Side-chain changes in a nanobody against a bacterial toxin

The target, a toxin from an uncultured bacterium or possibly one domain of it, has this sequence: MKYLDWDEKKNQKLISERGISFEEIKVAMESGKILDNFDHSNQTHYPGQKIMAVEINGYVYLVPYVEEKKKYFLKTIIPSRKATKKYLRR

The starting binder is a 117-residue nanobody: QVQLQESGGGLVQAGGSLRLSCKASGITISNYAMTWYRQAPGKERELVALIFRNGFEFTVDSVKGRFTISRDNVQNTVYLEMNNLKPEDTAVYYCNALRRSLSLEYWGQGTQVTVSS

A model of the two together, with the target as the first chain:
Amino acid sequence: MKYLDWDEKKNQKLISERGISFEEIKVAMESGKILDNFDHSNQTHYPGQKIMAVEINGYVYLVPYVEEKKKYFLKTIIPSRKATKKYLRR
Amino acid sequence: QVQLQESGGGLVQAGGSLRLSCKASGITISNYAMTWYRQAPGKERELVALIFRNGFEFTVDSVKGRFTISRDNVQNTVYLEMNNLKPEDTAVYYCNALRRSLSLEYWGQGTQVTVSS
């Protein structure tokens, strides 16, 4: 069983700059809003990195993360118009 | 033609354990996101646990550390191991298979879990 973790300095930067937090991502996951989960296409530069697509209030965020033995470490939160159109047809 | 068949539910004392199974036919579960939901009487259906094709597993906080999702691609079966069961876990448990890229979604008929105090 793995828990979610992240860098709190990064989280505060996301809050101040983008108005979105890792806690909000976790709440959306708990509500069944994980739309997709796939490996990073560039494994040469981002080995072992995976991406989840999460819906919050009708918009899709891409959340790159790394899987470790006991946790999923969330790297950042990327608002994505392309993913919103792909997954929600908006 | 596609069928998801849940089994393994029943009556159990608080603190007990159950293992739910969801055997699929007509689809190959390794091509789907597989999810367990539950619905208690008078409540909305809620997420319990899921597993994606790439192996990402997620379990909601209310059952984290007690429930574990897993899959066996050879047997084409998804499991939910439930330990340290509590009366609030009483619900009908449903298996769901989703392949979003193809707009395919299938549900099982559910299996009852009843936890007595």
């Amino acid at each position: 069983m793995k828990y979610l973790d992240w860098d709190e300095k990064k989280n505060q930067k996301l809050i101040s700059e983008r108005g979105i937090s890792f806690e909000e991502i976790k709440v959306a996951m708990e509500s069944g809003k994980i739309l997709d989960n796939f490996d990073h296409s560039n494994q040469t530069h981002y080995p072992g990195q995976k991406i989840m697509a999460v819906e919050i209030n009708g918009y899709v965020y891409l959340v790159p993360y790394v899987e470790e033995k006991k946790k999923y470490f969330l790297k950042t939160i990327i608002p994505s118009r392309k993913a919103t159109k792909k997954y929600l047809r908006r | 033609q596609v069928q998801l068949q849940e089994s393994g539910g029943g009556l159990v004392q608080a603190g007990g354990s159950l293992r739910l199974s969801c055997k699929a036919s007509g689809i190959t579960i390794s091509n789907y996101a597989m999810t367990w939901y539950r619905q208690a009487p008078g409540k909305e259906r809620e997420l319990v646990a899921l597993i994606f094709r790439n192996g990402f597993e997620f379990t909601v906080d209310s059952v984290k550390g007690r429930f574990t999702i897993s899959r066996d691609n050879v047997q084409n079966t998804v499991y939910l191991e439930m330990n340290n069961l509590k009366p609030e876990d009483t619900a009908v448990y449903y298996c769901n298979a989703l392949r979003r890229s193809l707009s395919l979604e299938y549900w099982g008929q559910g299996t009852q879990v009843t936890v007595s105090s």

Residues are numbered sequentially along each chain, not by an antibody scheme. The site spans the target's helical K26, M29 and E30, the loop holding G32 and I34, strand residues including L35 to N37, M52, Y65 and Y72, and the helix bearing Y87. The binder meets it mainly through CDR2, with additional contacts from the framework and from R100 in CDR3. Every structure and every effect on binding described here is computed rather than measured. Each design makes one change to the working design, the best so far.

We begin with F56V in CDR2, where the binder's phenylalanine rests against the target's N37, M52, Y65 and Y72. Where this change is made, predicted affinity falls steeply. No reliable pose emerges, so there are no new contacts to read, but valine is plausibly too short to replace the ring. The starting binder remains the working design.

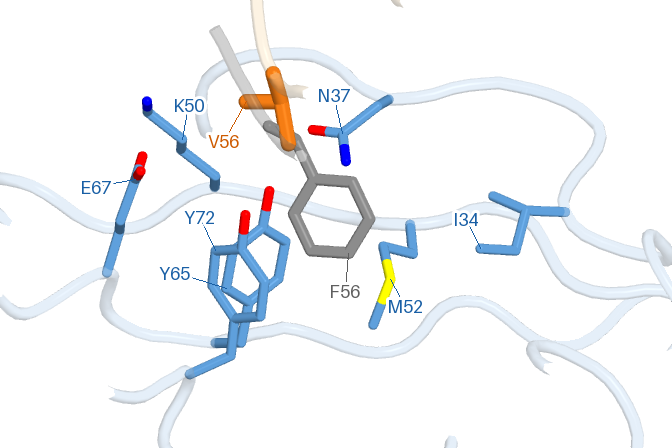
F56V is shown near the target's I34, N37, K50, M52, Y65, E67 and Y72, with the old side chain gray, the new one orange and target residues blue. Only one of the repeated predictions is pictured each time, with dashes for its possible hydrogen bonds; some don't hold up in repeat predictions, and the text doesn't count them.

F56Y adds a hydroxyl to that same ring beside the target's N37, M52, Y65 and Y72. It greatly impairs predicted binding and is dropped. The pose shifts: tyrosine gains the target's M29 and I34 but leaves M52 and Y65, and the binder's E57 loses its backbone hydrogen bond to target Y72. The original niche seems to have no room for a hydroxyl, and a new salt bridge from binder R53 to target D36 does not compensate.

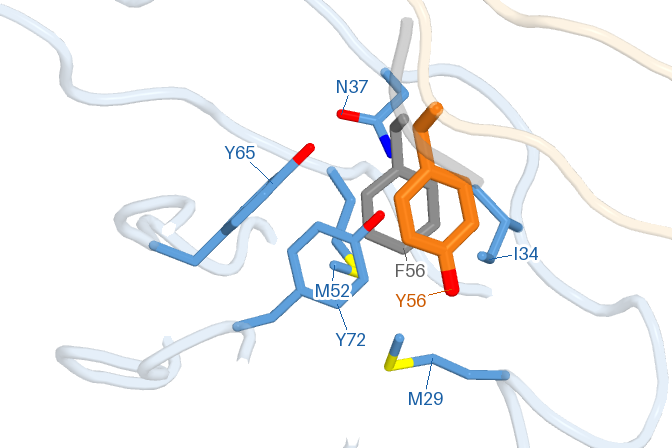
F56Y is shown with the target's M29, I34, N37, M52, Y65 and Y72.

F52Y makes the same substitution at another CDR2 ring, which lies along the target's I34, L35, D36 and N37. The modelled interaction suffers badly, so F52 stays. Tyrosine forms a hydrogen bond to the backbone of target I34 but loses L35, while the binder's F58 loses I34. The new bond probably comes at the cost of a close fit.

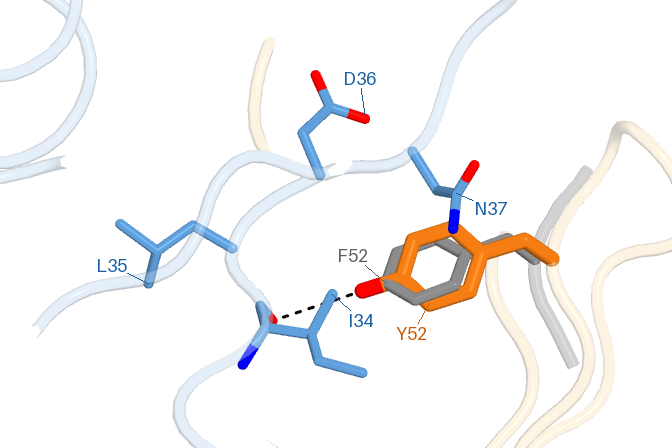
F52Y is shown with the target's I34, L35, D36 and N37.

F58R puts a positive charge in place of the CDR2 phenylalanine that touches the target's M29, E30 and I34. The result is far poorer predicted binding, and the change is discarded. The complex cannot be modelled with confidence. Although arginine could in principle pair with E30, a flexible, charged side chain is probably a poor cover for methionine and isoleucine.

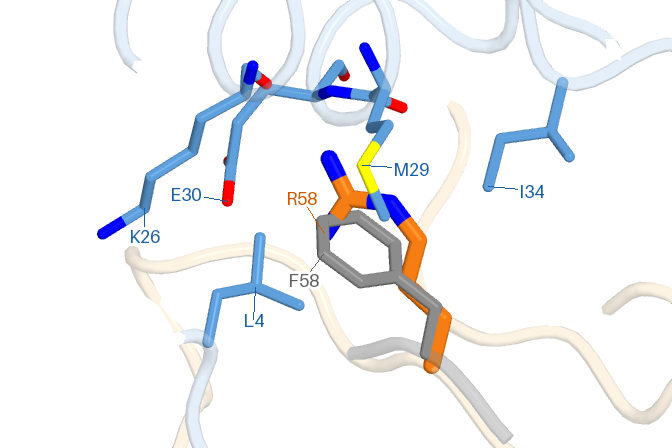
F58R, laid onto the earlier design's pose, is shown with the target's L4, K26, M29, E30 and I34.

F58L offers the target's M29, E30 and I34 a smaller side chain that is still hydrophobic. With this change, predicted affinity drops, though less than with arginine, and F58 is retained. Leucine keeps M29 and E30 but misses I34, and the binder's L47 parts from target G32. Hydrophobicity alone appears insufficient without the ring's breadth.

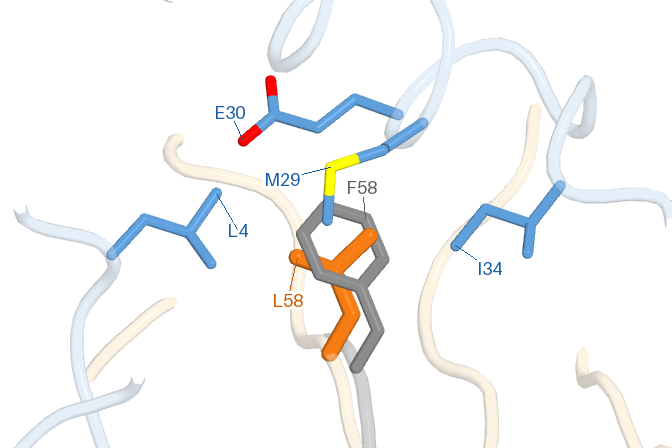
F58L is shown with the target's L4, M29, E30 and I34.

S103R lengthens a CDR3 serine that makes no lasting contact with the target. It improves predicted binding and becomes the working design. Arginine donates hydrogen bonds to the backbone of the target's K86, Y87 and R89. The binder's R100 moves its backbone-directed hydrogen bond from target L35 to Y87, and S101 settles against Y87, although F58 loses I34. Helix ends often expose carbonyl oxygens, which may explain why arginine suits this spot despite the target's positive charges.

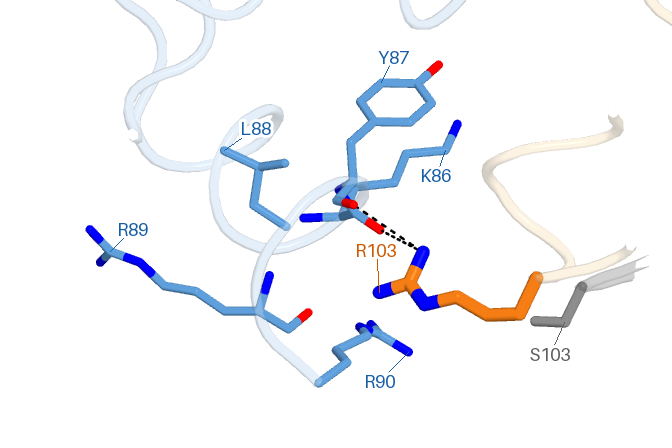
S103R is shown with the target's K86, Y87, L88, R89 and R90.

S101V alters the CDR3 serine that now touches target Y87. The modelled interaction is essentially unaffected, so the working design keeps serine. Valine contacts both K86 and Y87 of the target, and the binder's F58 regains I34. These additions may be too slight to matter.

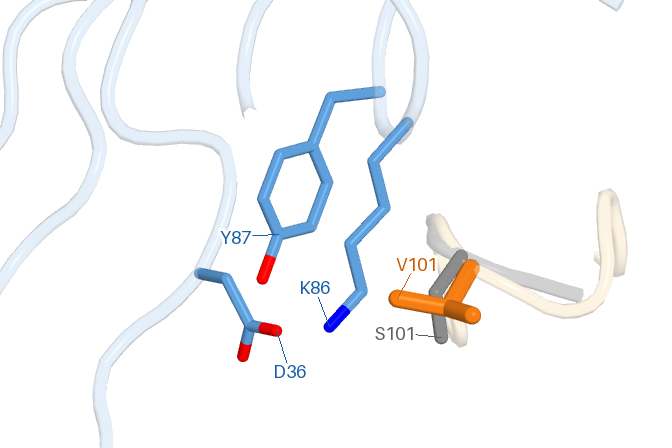
S101V is shown with the target's D36, K86 and Y87.

L50F enlarges a CDR2 leucine that sits against target I34 in the working design. The outcome is much poorer predicted binding, and leucine stays. Phenylalanine still touches I34, but the binder's L47 loses target G32 and its D61 loses both packing and a backbone hydrogen bond with target E30. The extra bulk probably pushes the neighboring framework away.

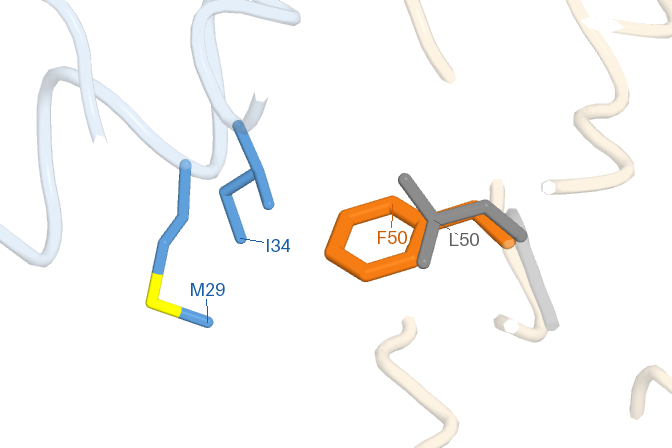
L50F is shown with the target's M29 and I34.

F58H places a smaller, polar ring where the binder's phenylalanine now contacts the target's M29 and E30. Here predicted affinity declines, and the change is set aside. Histidine keeps M29 and forms a hydrogen bond to E30, but the binder's L47 and L50 lose target G32 and I34, respectively. Like leucine, it seems to fill the space only partly.

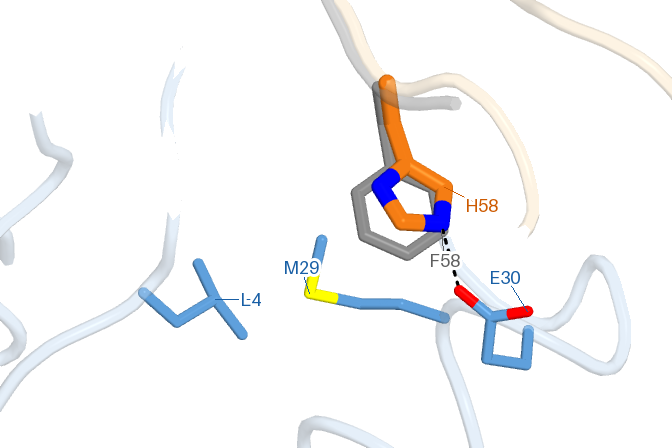
F58H is shown with the target's L4, M29 and E30.

F52Y is now tested with R103 present, the original ring still lying along the target's I34 to N37. It severely impairs predicted binding and is not kept. As before, tyrosine bonds to the backbone of target I34 and loses L35. The binder's L50 also loses I34, R100 loses its hydrogen bond to target Y87, and S101 leaves Y87. The same result in both backgrounds suggests that the hydroxyl itself fits poorly.

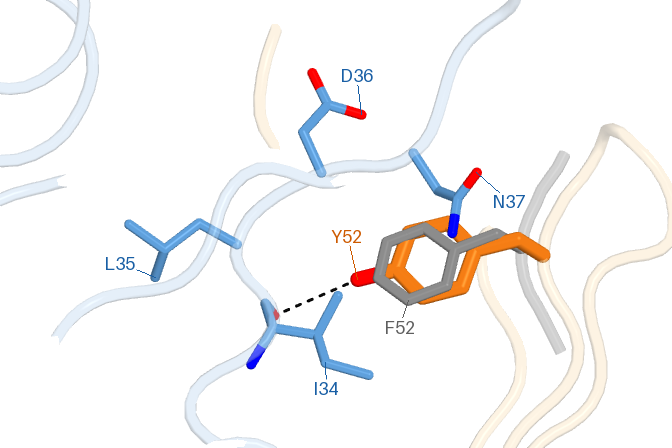
F52Y is shown with the target's I34, L35, D36 and N37.

F56V is likewise tested with R103 present, where the binder's F56 touches the target's M29 and I34 as well as N37, M52, Y65 and Y72. The modelled interaction suffers heavily, so F56 remains. This time a pose is available: valine contacts the target's N37, K50 and Y72 but leaves M29, I34, M52 and Y65. That supports the inference that a short side chain cannot span this largely hydrophobic patch.

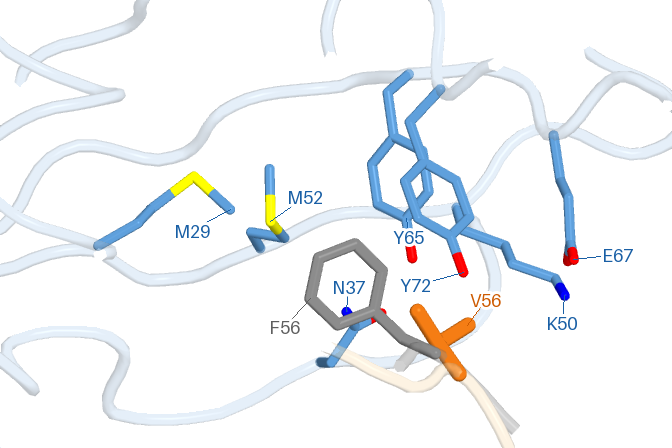
F56V is shown with the target's M29, N37, K50, M52, Y65, E67 and Y72.

F58T substitutes a small, polar residue for the binder's ring against target M29 and E30. The prediction is far poorer binding, and the working design stands. No dependable pose is found, so contacts cannot explain the loss, though threonine presumably offers too little nonpolar surface.

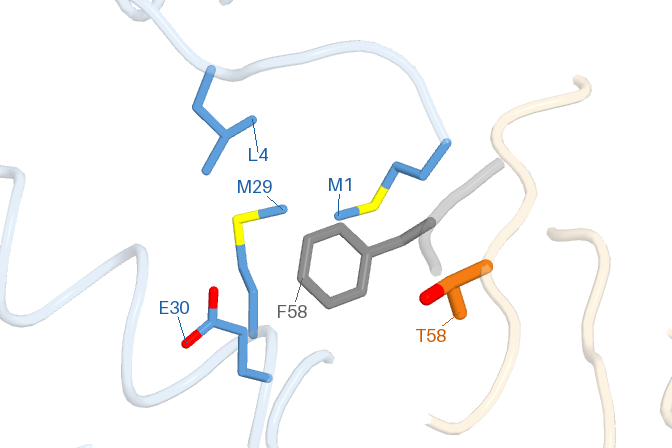
F58T is shown with the target's M1, L4, M29 and E30.

F58V presents the target's M29 and E30 with threonine's shape but no hydroxyl. Under this change, predicted affinity plunges, and phenylalanine is kept. Valine makes no sustained target contact, and the binder's L47, L50 and F52 lose target G32, I34 and L35, respectively, despite some new contacts from R53 and N54. Since valine and threonine both fare worse than leucine and histidine, reach appears important here, although arginine shows that length alone is not enough.

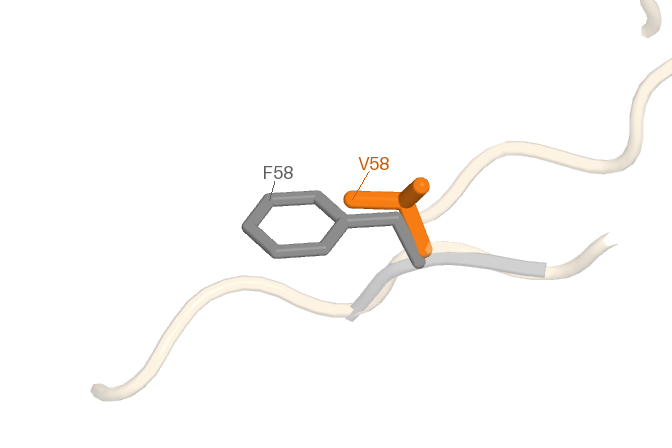
F58V is shown with the old binder laid onto the new pose, and no target residue is close enough to be drawn.

A33R extends a CDR1 alanine that has no persistent contact with the target. It improves predicted binding and joins S103R in the working design. Arginine forms hydrogen bonds to the backbone of the target's G32 and I34, while the binder's L47 gains target E30 and R103 comes to rest against target Y87. The long side chain probably helps by reaching available carbonyls while leaving the CDR2 packing intact.

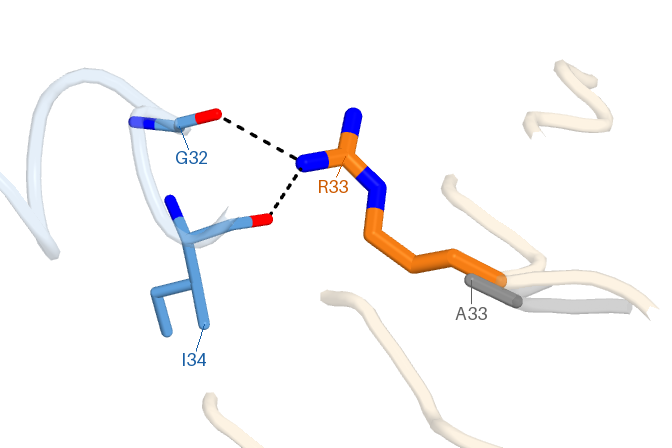
A33R is shown with the target's G32 and I34.

R103W replaces the CDR3 arginine that bonds to the backbone of target K86 and R89, touches Y87 and lies near the like-charged R90. The modelled interaction is about the same, so arginine stays. Tryptophan gives up the hydrogen bonds and lies against the target's Y87, L88, R89 and R90, while the binder's S101 loses Y87. Broader packing and relief of charge repulsion may balance the lost bonds.

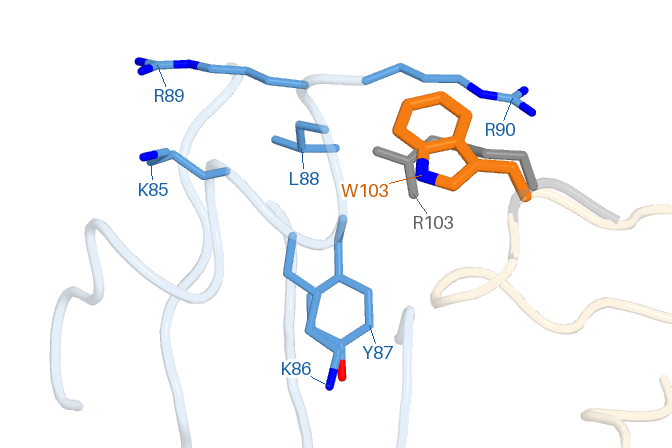
R103W is shown with the target's K85, K86, Y87, L88, R89 and R90.

S101T adds a methyl group to the binder's serine beside target Y87. Predicted binding is effectively unchanged, and serine is retained. Threonine touches the target's K86 and Y87, while the binder's R103 loses its packing against Y87. As with valine, this position seems to tolerate a small substitution without profiting from it.

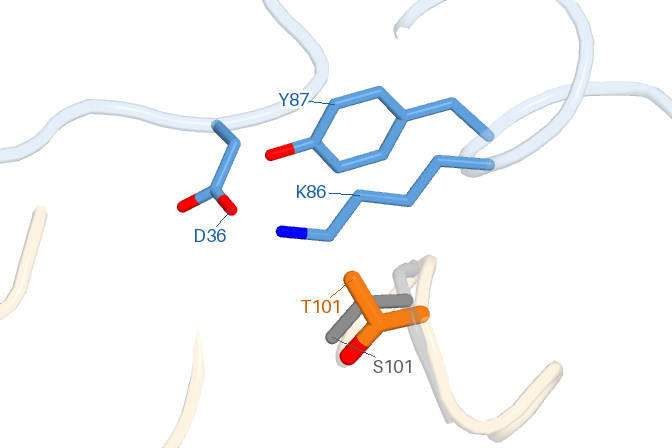
S101T is shown with the target's D36, K86 and Y87.

F56G removes the binder side chain that contacts the target's M29, I34, N37, M52, Y65 and Y72. With glycine here, predicted affinity falls sharply, and the change is dropped. Glycine only grazes Y72, and the binder's L47 and L50 lose their contacts with target E30, G32 and I34. The ring appears to seat the surrounding surface as well as filling its own niche.

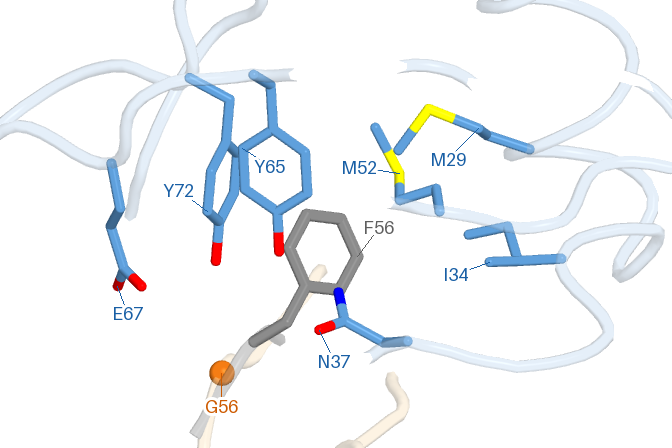
F56G is shown with the target's M29, I34, N37, M52, Y65, E67 and Y72.

The best design overall carries S103R and A33R, has a confidently modelled interface, and is predicted to bind far better than the starting nanobody.

Its sequence is: QVQLQESGGGLVQAGGSLRLSCKASGITISNYRMTWYRQAPGKERELVALIFRNGFEFTVDSVKGRFTISRDNVQNTVYLEMNNLKPEDTAVYYCNALRRSLRLEYWGQGTQVTVSS

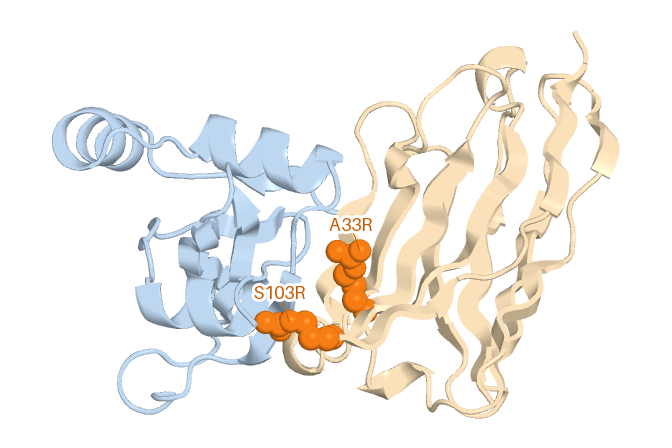
The whole final complex is shown with the target pale blue, the binder pale orange and the side chains that differ from the start as orange spheres.

For this target, the predictions favor a core of CDR2 phenylalanines: binder F52 along target I34 to N37, F56 against the patch around M52, Y65 and Y72, and F58 against M29 and E30. Leucine is preferred to phenylalanine at binder position 50, beside target I34. The binder's N54 and E57 hydrogen bonds and its D61 salt bridge to target K26 persist from the start, but their importance is untested.

Around that core, the predictions favor long side chains at positions that initially make no steady contact. Arginine at binder position 33 reaches the backbone of target G32 and I34. At binder position 103, arginine or tryptophan serves about equally well near target Y87 to R90, and position 101 accepts serine, threonine or valine. They disfavor adding a hydroxyl at binder position 52 or 56, shrinking 56 or 58, placing a polar or charged residue at 58, and crowding 50, even when the change brings a new hydrogen bond or salt bridge.